Student: The target is a TIGR02450 family Trp-rich protein from an unclassified Psychrosphaera, or possibly one domain of it: MTSNTTIPNKTASIETLSNVNGVGHCQYNAPKNQVSPKALLNSKWTKVHVTNKEKHFLVTSVTFDEWQNVVECKIEAVISNNEYLLDWRELKQADKWRLGWN

The starting binder is a nanobody: QVQLQESGGGLVQAGGSLRLSCAASGNISSISRMGWYRQAPGKERELVASITSFGSTNYADSVKGRFTISRDNAKNTVYLQMNSLKPEDTAVYYCAALRLYTYTAKGTVIETYSYWGQGTQVTVSS

Backbone model:
Amino acid sequence: MTSNTTIPNKTASIETLSNVNGVGHCQYNAPKNQVSPKALLNSKWTKVHVTNKEKHFLVTSVTFDEWQNVVECKIEAVISNNEYLLDWRELKQADKWRLGWN
Amino acid sequence: QVQLQESGGGLVQAGGSLRLSCAASGNISSISRMGWYRQAPGKERELVASITSFGSTNYADSVKGRFTISRDNAKNTVYLQMNSLKPEDTAVYYCAALRLYTYTAKGTVIETYSYWGQGTQVTVSS
Repeated sequence: MTSNTTIPNKTASIETLSNVNGVGHCQYNAPKNQVSPKALLNSKWTKVHVTNKEKHFLVTSVTFDEWQNVVECKIEAVISNNEYLLDWRELKQADKWRLGWN
Repeated sequence: QVQLQESGGGLVQAGGSLRLSCAASGNISSISRMGWYRQAPGKERELVASITSFGSTNYADSVKGRFTISRDNAKNTVYLQMNSLKPEDTAVYYCAALRLYTYTAKGTVIETYSYWGQGTQVTVSS
């Protein structure tokens, strides 16, 4: 058990159509982005809930093992050039990330 | 330089269990994936299981559902829990820090070499 060393991605689910009217409901369908390991490098992403004034990101490094599984993914904030390690599967979560710079 | 030290091998009856441990030491900050390979006499070394620092796992088809890999990042130690052992699991089991290929947006490809332990014998009797 290790502390979370990944990028602190605090996301308000503004794009997921989650419960916004106070009707407590158990049937949430979280949207997913279509992303694959082969398409990761150089992909452009927008953070849904902006933190540190960092909205737009570029995947600048992807590391594969011998079976072509992604074992490390680095993203870089475009404005600040800060780099973060990210579990690439978090990019599938459309309530946290949007494909492209928008 | 990375050193890997395996432990936990031995003799066990079919259907039994063993837990292998692999402690990593040295310049370990660059290791992002560790795993277990095995080699039976007269066969090529094959992957058994691997795990990333994020906890993502990969298993050979022949061990899925029976073996579990886990990692304690604070101790830089990887474990292989082997259940429902079969005679065909008999092999020398090697801990490895796996060979990695890094592709950068600048077009660089970096190959990081694998490190290997000395191996630990697992023998499953009928």

How does it sit on the target?

Tutor: All structures and binding effects here are a prediction model's presumably reasonable guesses, not measurements. Numbering is sequential along each chain, and residues are the binder's unless I mark them as the target's.

CDR3 runs alongside a target strand, with Y101, Y103 and A105 making backbone hydrogen bonds to target F64, V62 and T60, respectively. Y103 also rests against target F64, T102 hydrogen-bonds to target T63, and L100 lies against target T63 and D65. At the adjoining acidic loop, R33 forms a salt bridge with target D65, while Y37, R99 and Y101 meet target E66. L47 and L98 touch target W67.

Student: How does the mutant R99H/Y103D fare?

Tutor: It ranks far worse than the start, which remains the incumbent. No reliable pose emerges. The changes remove a positive charge beside target E66 and replace the ring on target F64 with a carboxylate, so either could be responsible.

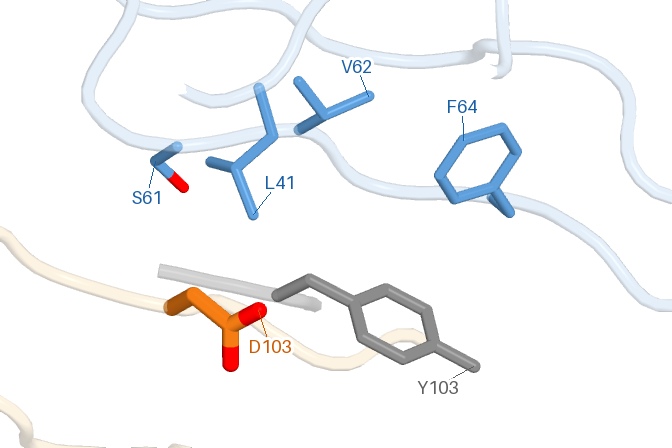
Y103D laid onto the earlier pose near target L41, S61, V62 and F64, with the old side chain gray, the new one orange and target residues blue. Here and below, any dashes link polar atoms that lie close in one sampled model; a bond that most other predictions lack is treated as absent in the text.

Student: What about N58L/Y101L?

Tutor: This mutant ranks better and becomes the incumbent. L101 keeps the backbone bond to target F64 but gives up the tyrosine's contact with target E66, and position 58 loses a faint touch on target W67. R33 trades its salt bridge for a backbone hydrogen bond with target E66, which also gains a bond to R99 and contact with L98. Perhaps the smaller L101 lets that loop settle differently, but neither change is isolated.

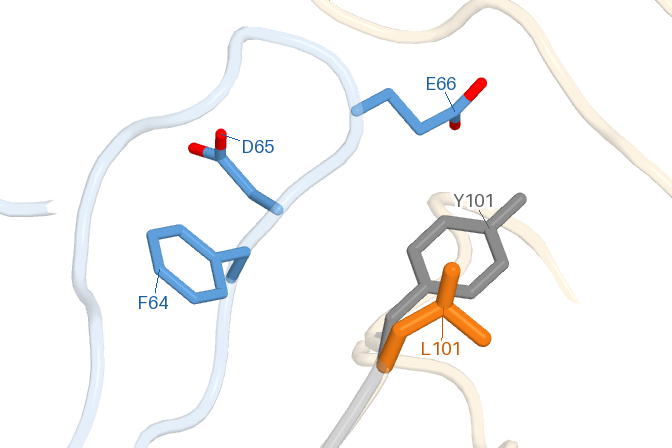
Y101L beside target F64, D65 and E66.

Student: And L100R/L101R?

Tutor: It is predicted to bind far more weakly. Where L100 lies against target D65, R100 only grazes target T63, F64 and V71. R101 keeps its backbone bond, but the pose shifts and the newly gained contacts with target E66 disappear. Nearby acids apparently do not guarantee that arginines will fit.

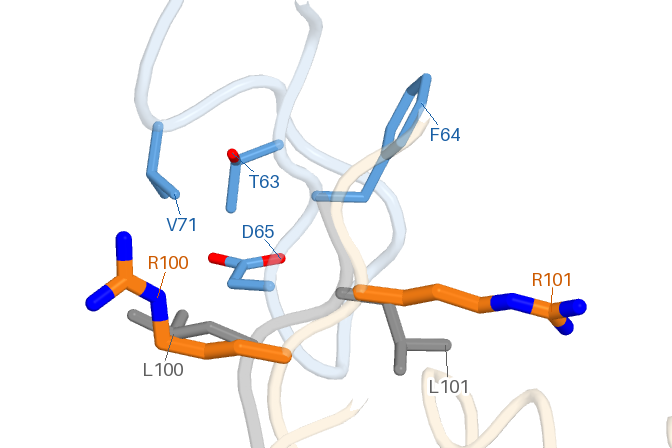
L100R/L101R with target T63, F64, D65 and V71.

Student: What does R33K/R99Y do?

Tutor: The pair is predicted to destabilize the complex greatly. K33 makes a salt bridge with target D65 and touches target V71, but both arginines' backbone bonds with target E66 are gone, and Y99 merely brushes the target. Engaging target E66 may matter more than pairing with its acidic neighbor.

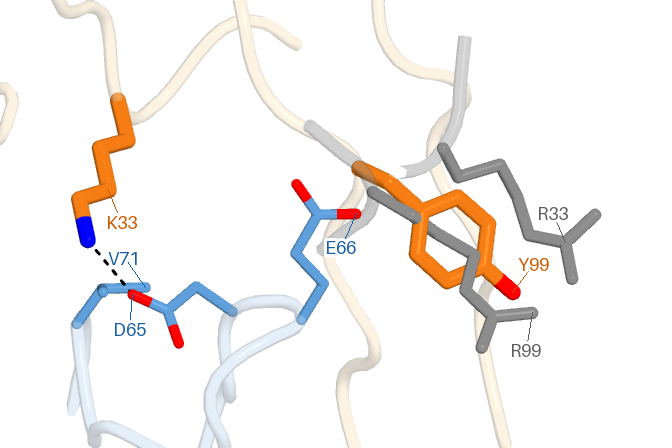
R33K/R99Y with target D65, E66 and V71.

Student: How does S32A/L101K compare?

Tutor: It is inferior by the score. A32 loses a slight contact with target E66, while K101 preserves the backbone pairing. The binder shifts, and target E66 gains a hydrogen bond from S114 but loses its bonds with R33 and R99 and its contact with L98, seemingly a poor trade.

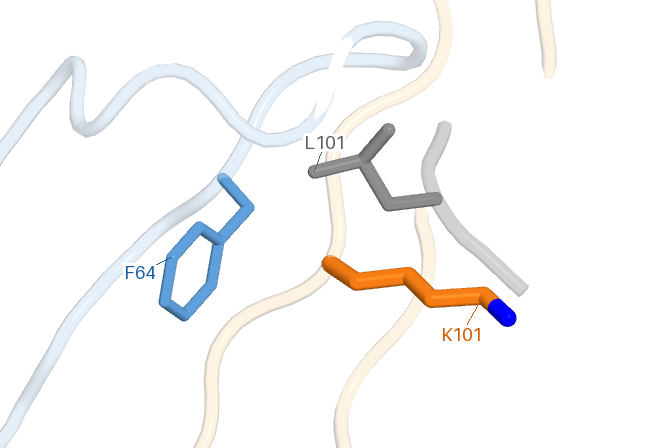
L101K near target F64, with the old binder laid onto the new pose.

Student: What happens with R33A alone?

Tutor: It ranks worse. The pose moves, bringing T52 against target V71, which A33 scarcely reaches. Position 33 loses its bond with target E66, as does R99, suggesting that the long, positive R33 helps hold the binder in place at the acidic loop.

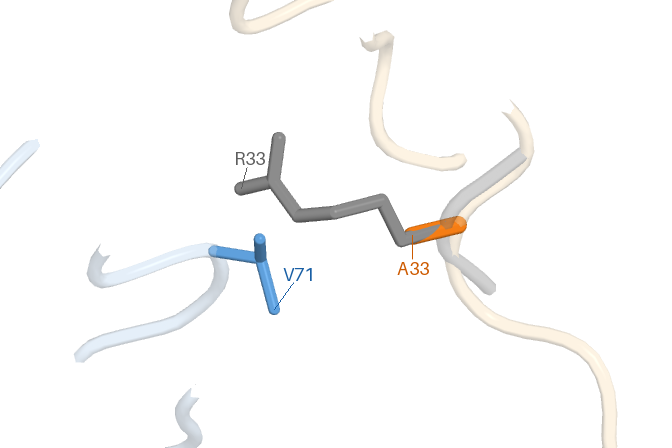
R33A near target V71, with the old binder laid onto the new pose.

Student: And L100M/A105L?

Tutor: Together they are predicted to be harmful. L105 keeps the backbone bond to target T60 and adds contacts with target L41, N42 and L58, while M100 leans on target T63 instead of target D65. Broader contact brings no net gain, though the cost could lie at either position.

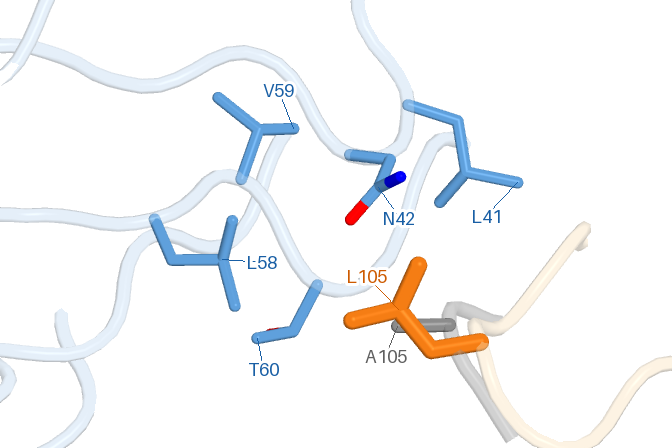
A105L among target L41, N42, L58, V59 and T60.

Student: What about Y103R?

Tutor: Predicted binding is far weaker, and no dependable pose remains. This single change implicates position 103 directly. Arginine could in principle make the same backbone bond to target V62, so the likely loss is the aromatic ring against target F64. That would also fit the earlier aspartate mutant.

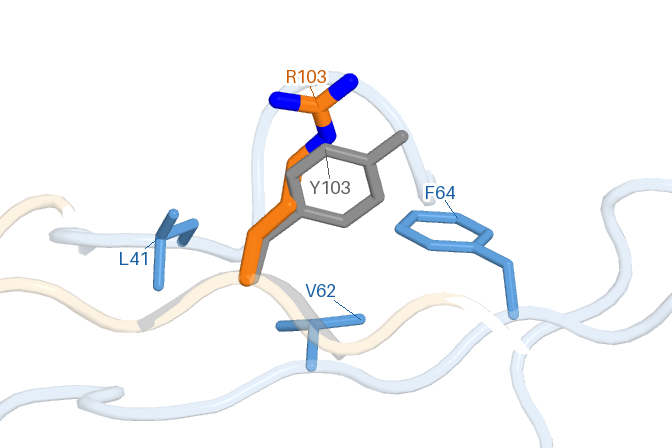
Y103R with target L41, V62 and F64.

Student: How does S32Y/R99N do?

Tutor: It ranks far worse. Y32 grazes target E72 instead of target E66. N99 still touches and hydrogen-bonds to target E66, but R33 loses its bond there and L98 its packing. A neutral amide may be a poor substitute for arginine, or tyrosine may be too bulky at 32.

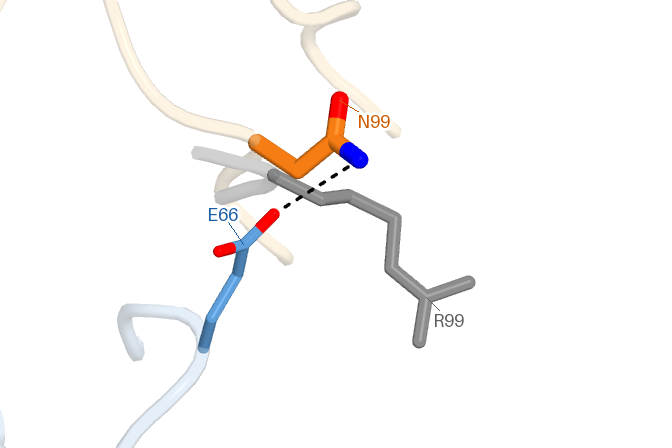
R99N beside target E66.

Student: What comes of L98M/T104R?

Tutor: This mutant is far inferior by the score and cannot be placed with confidence. In the incumbent, L98 lies against target E66 and T104 only skims target L41, T60 and S61. Those contacts do not reveal which change is at fault.

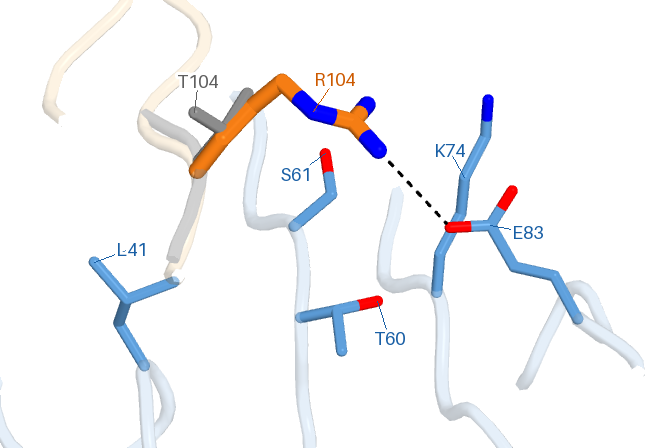
T104R with target L41, T60, S61, K74 and E83.

Student: And L98N/Y103F?

Tutor: It is predicted to bind more tightly, and both changes carry forward. F103 keeps the bond to target V62 and the packing against target F64, so the hydroxyl seems dispensable. N98 makes lighter contact than leucine. R33 gains a salt bridge with target E66 and S32 meets target W67, although R99 loses its backbone bond. The credit cannot be divided between the changes.

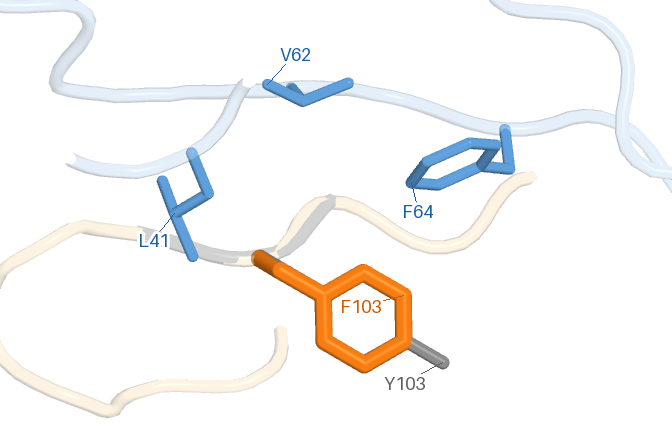
Y103F with target L41, V62 and F64.

Student: What does N98G do?

Tutor: It is predicted to stabilize the complex, giving a new incumbent. Glycine itself hardly touches the target, but backbone hydrogen bonds form between S30 and target W67, and from both S32 and R99 to target E66. The R33 salt bridge and an earlier S32 hydrogen bond are lost. Removing the side chain plausibly makes room for the target loop to nestle against CDR1.

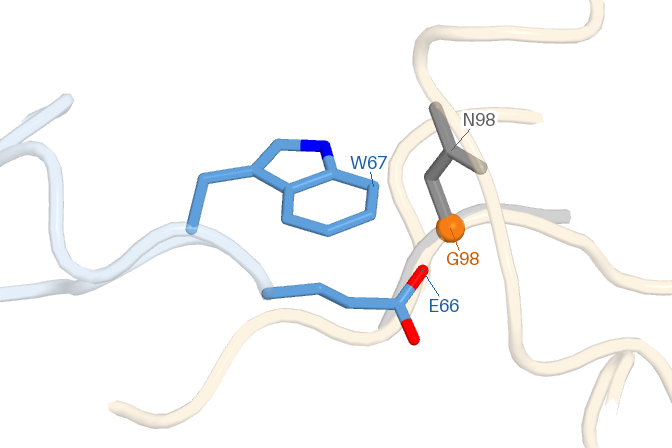
N98G beside target E66 and W67.

Student: How about R33A/L58N?

Tutor: That ranks far worse. A33 retains the backbone bond with target E66, and neither residue at 58 has a lasting target contact, so the contacts do not explain the drop. Losing positive charge near the acidic loop is one possibility, consistent with R33A alone.

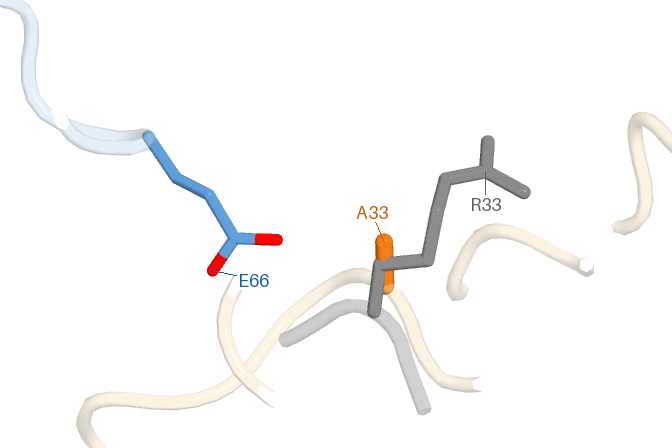
R33A beside target E66.

Student: And I31T?

Tutor: It is predicted to be harmless, ranking about the same, so the incumbent stays. Isoleucine brushes target E66 and W67, and threonine only the former. Such a peripheral side chain probably contributes little.

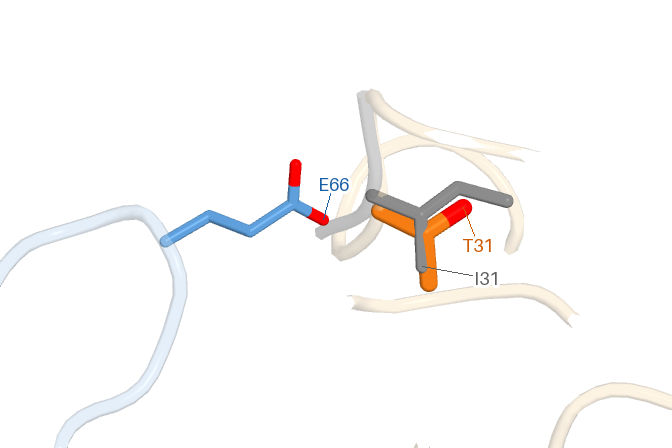
I31T beside target E66.

Student: What happens with R33A/G98L?

Tutor: The mutant is predicted to bind much more weakly. A33 keeps its backbone bond, L98 presses against target W67 and L100 gains contact with target T63, but S30 loses its bond to target W67. Leucine may obstruct the loop's approach, though the missing arginine could also account for the result.

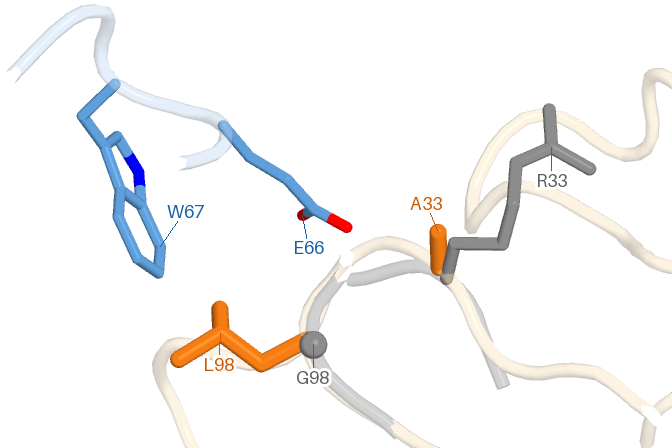
R33A/G98L with target E66 and W67.

Student: What about G98K?

Tutor: It ranks worse. Lysine only grazes target D65 and E66, forming no salt bridge, and R99 loses its backbone bond with target E66. Free space here appears more valuable than a complementary charge.

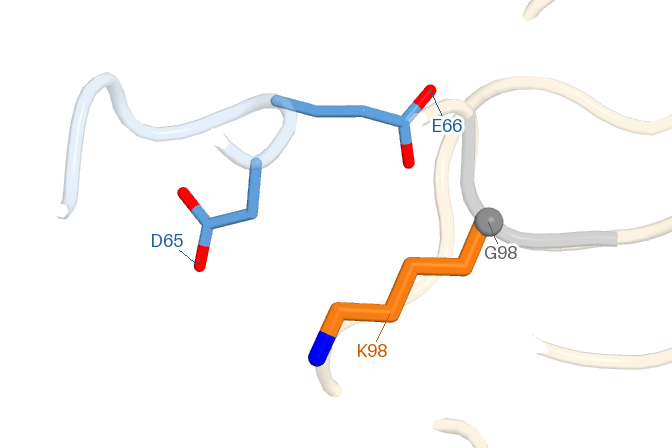
G98K near target D65 and E66.

Student: How does S29Q/L101G fare?

Tutor: The pair is predicted to be very harmful, leaving no trustworthy pose. In the incumbent, S29 barely reaches target W67, whereas L101 pairs with the backbone of target F64. Glycine could make that stretch too flexible, but an effect of Q29 cannot be excluded.

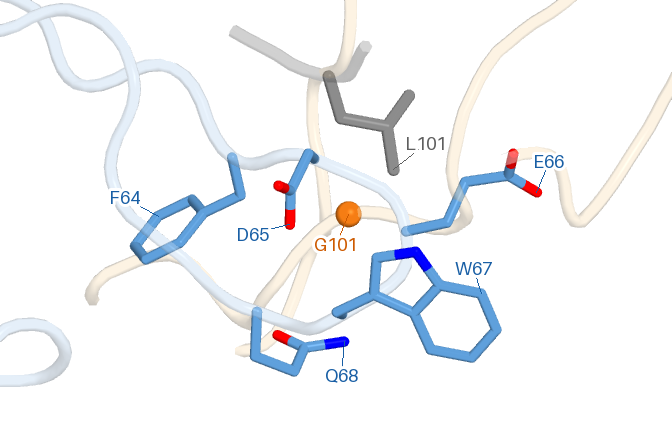
L101G laid onto the earlier pose near target F64, D65, E66, W67 and Q68.

Student: Which design is best overall?

Tutor: The one carrying N58L/L98G/Y101L/Y103F, which ranks far better than the start and has a confidently predicted interface: QVQLQESGGGLVQAGGSLRLSCAASGNISSISRMGWYRQAPGKERELVASITSFGSTLYADSVKGRFTISRDNAKNTVYLQMNSLKPEDTAVYYCAAGRLLTFTAKGTVIETYSYWGQGTQVTVSS

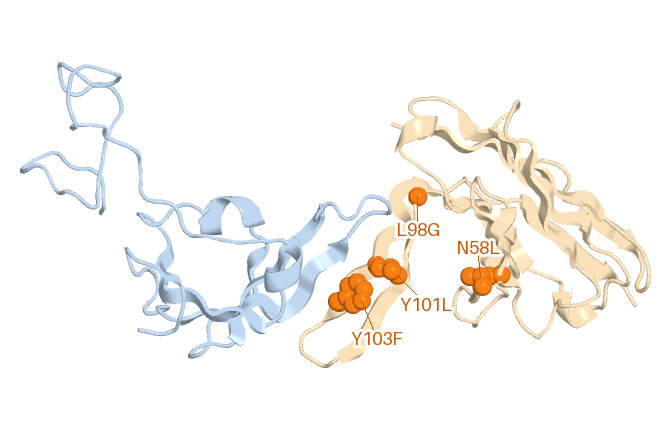
The final complex, with the target pale blue, the binder pale orange and side chains differing from the start as orange spheres.

Student: So what does this target want from a binder?

Tutor: The predictions favor a CDR3 that pairs with the target's strand through the backbones of 101, 103 and 105, with T102 hydrogen-bonding to target T63. Position 103 appears to need an aromatic ring against target F64, and phenylalanine suffices. Leucines at 100 and 101 and alanine at 105 belong to the best combination, although their alternatives appear only in paired changes.

At the loop holding target D65, E66 and W67, the predictions favor arginines at 33 and 99 and glycine at 98, with backbone hydrogen bonds from S30, S32, R33 and R99. They argue against a charged residue at 103, bulk at 98 and trimming R33 to alanine. More tentatively, they disfavor replacing R99, positive charges at 100 or 101, and glycine at 101. Room for the target's loop seems to count for more than extra charge or contact.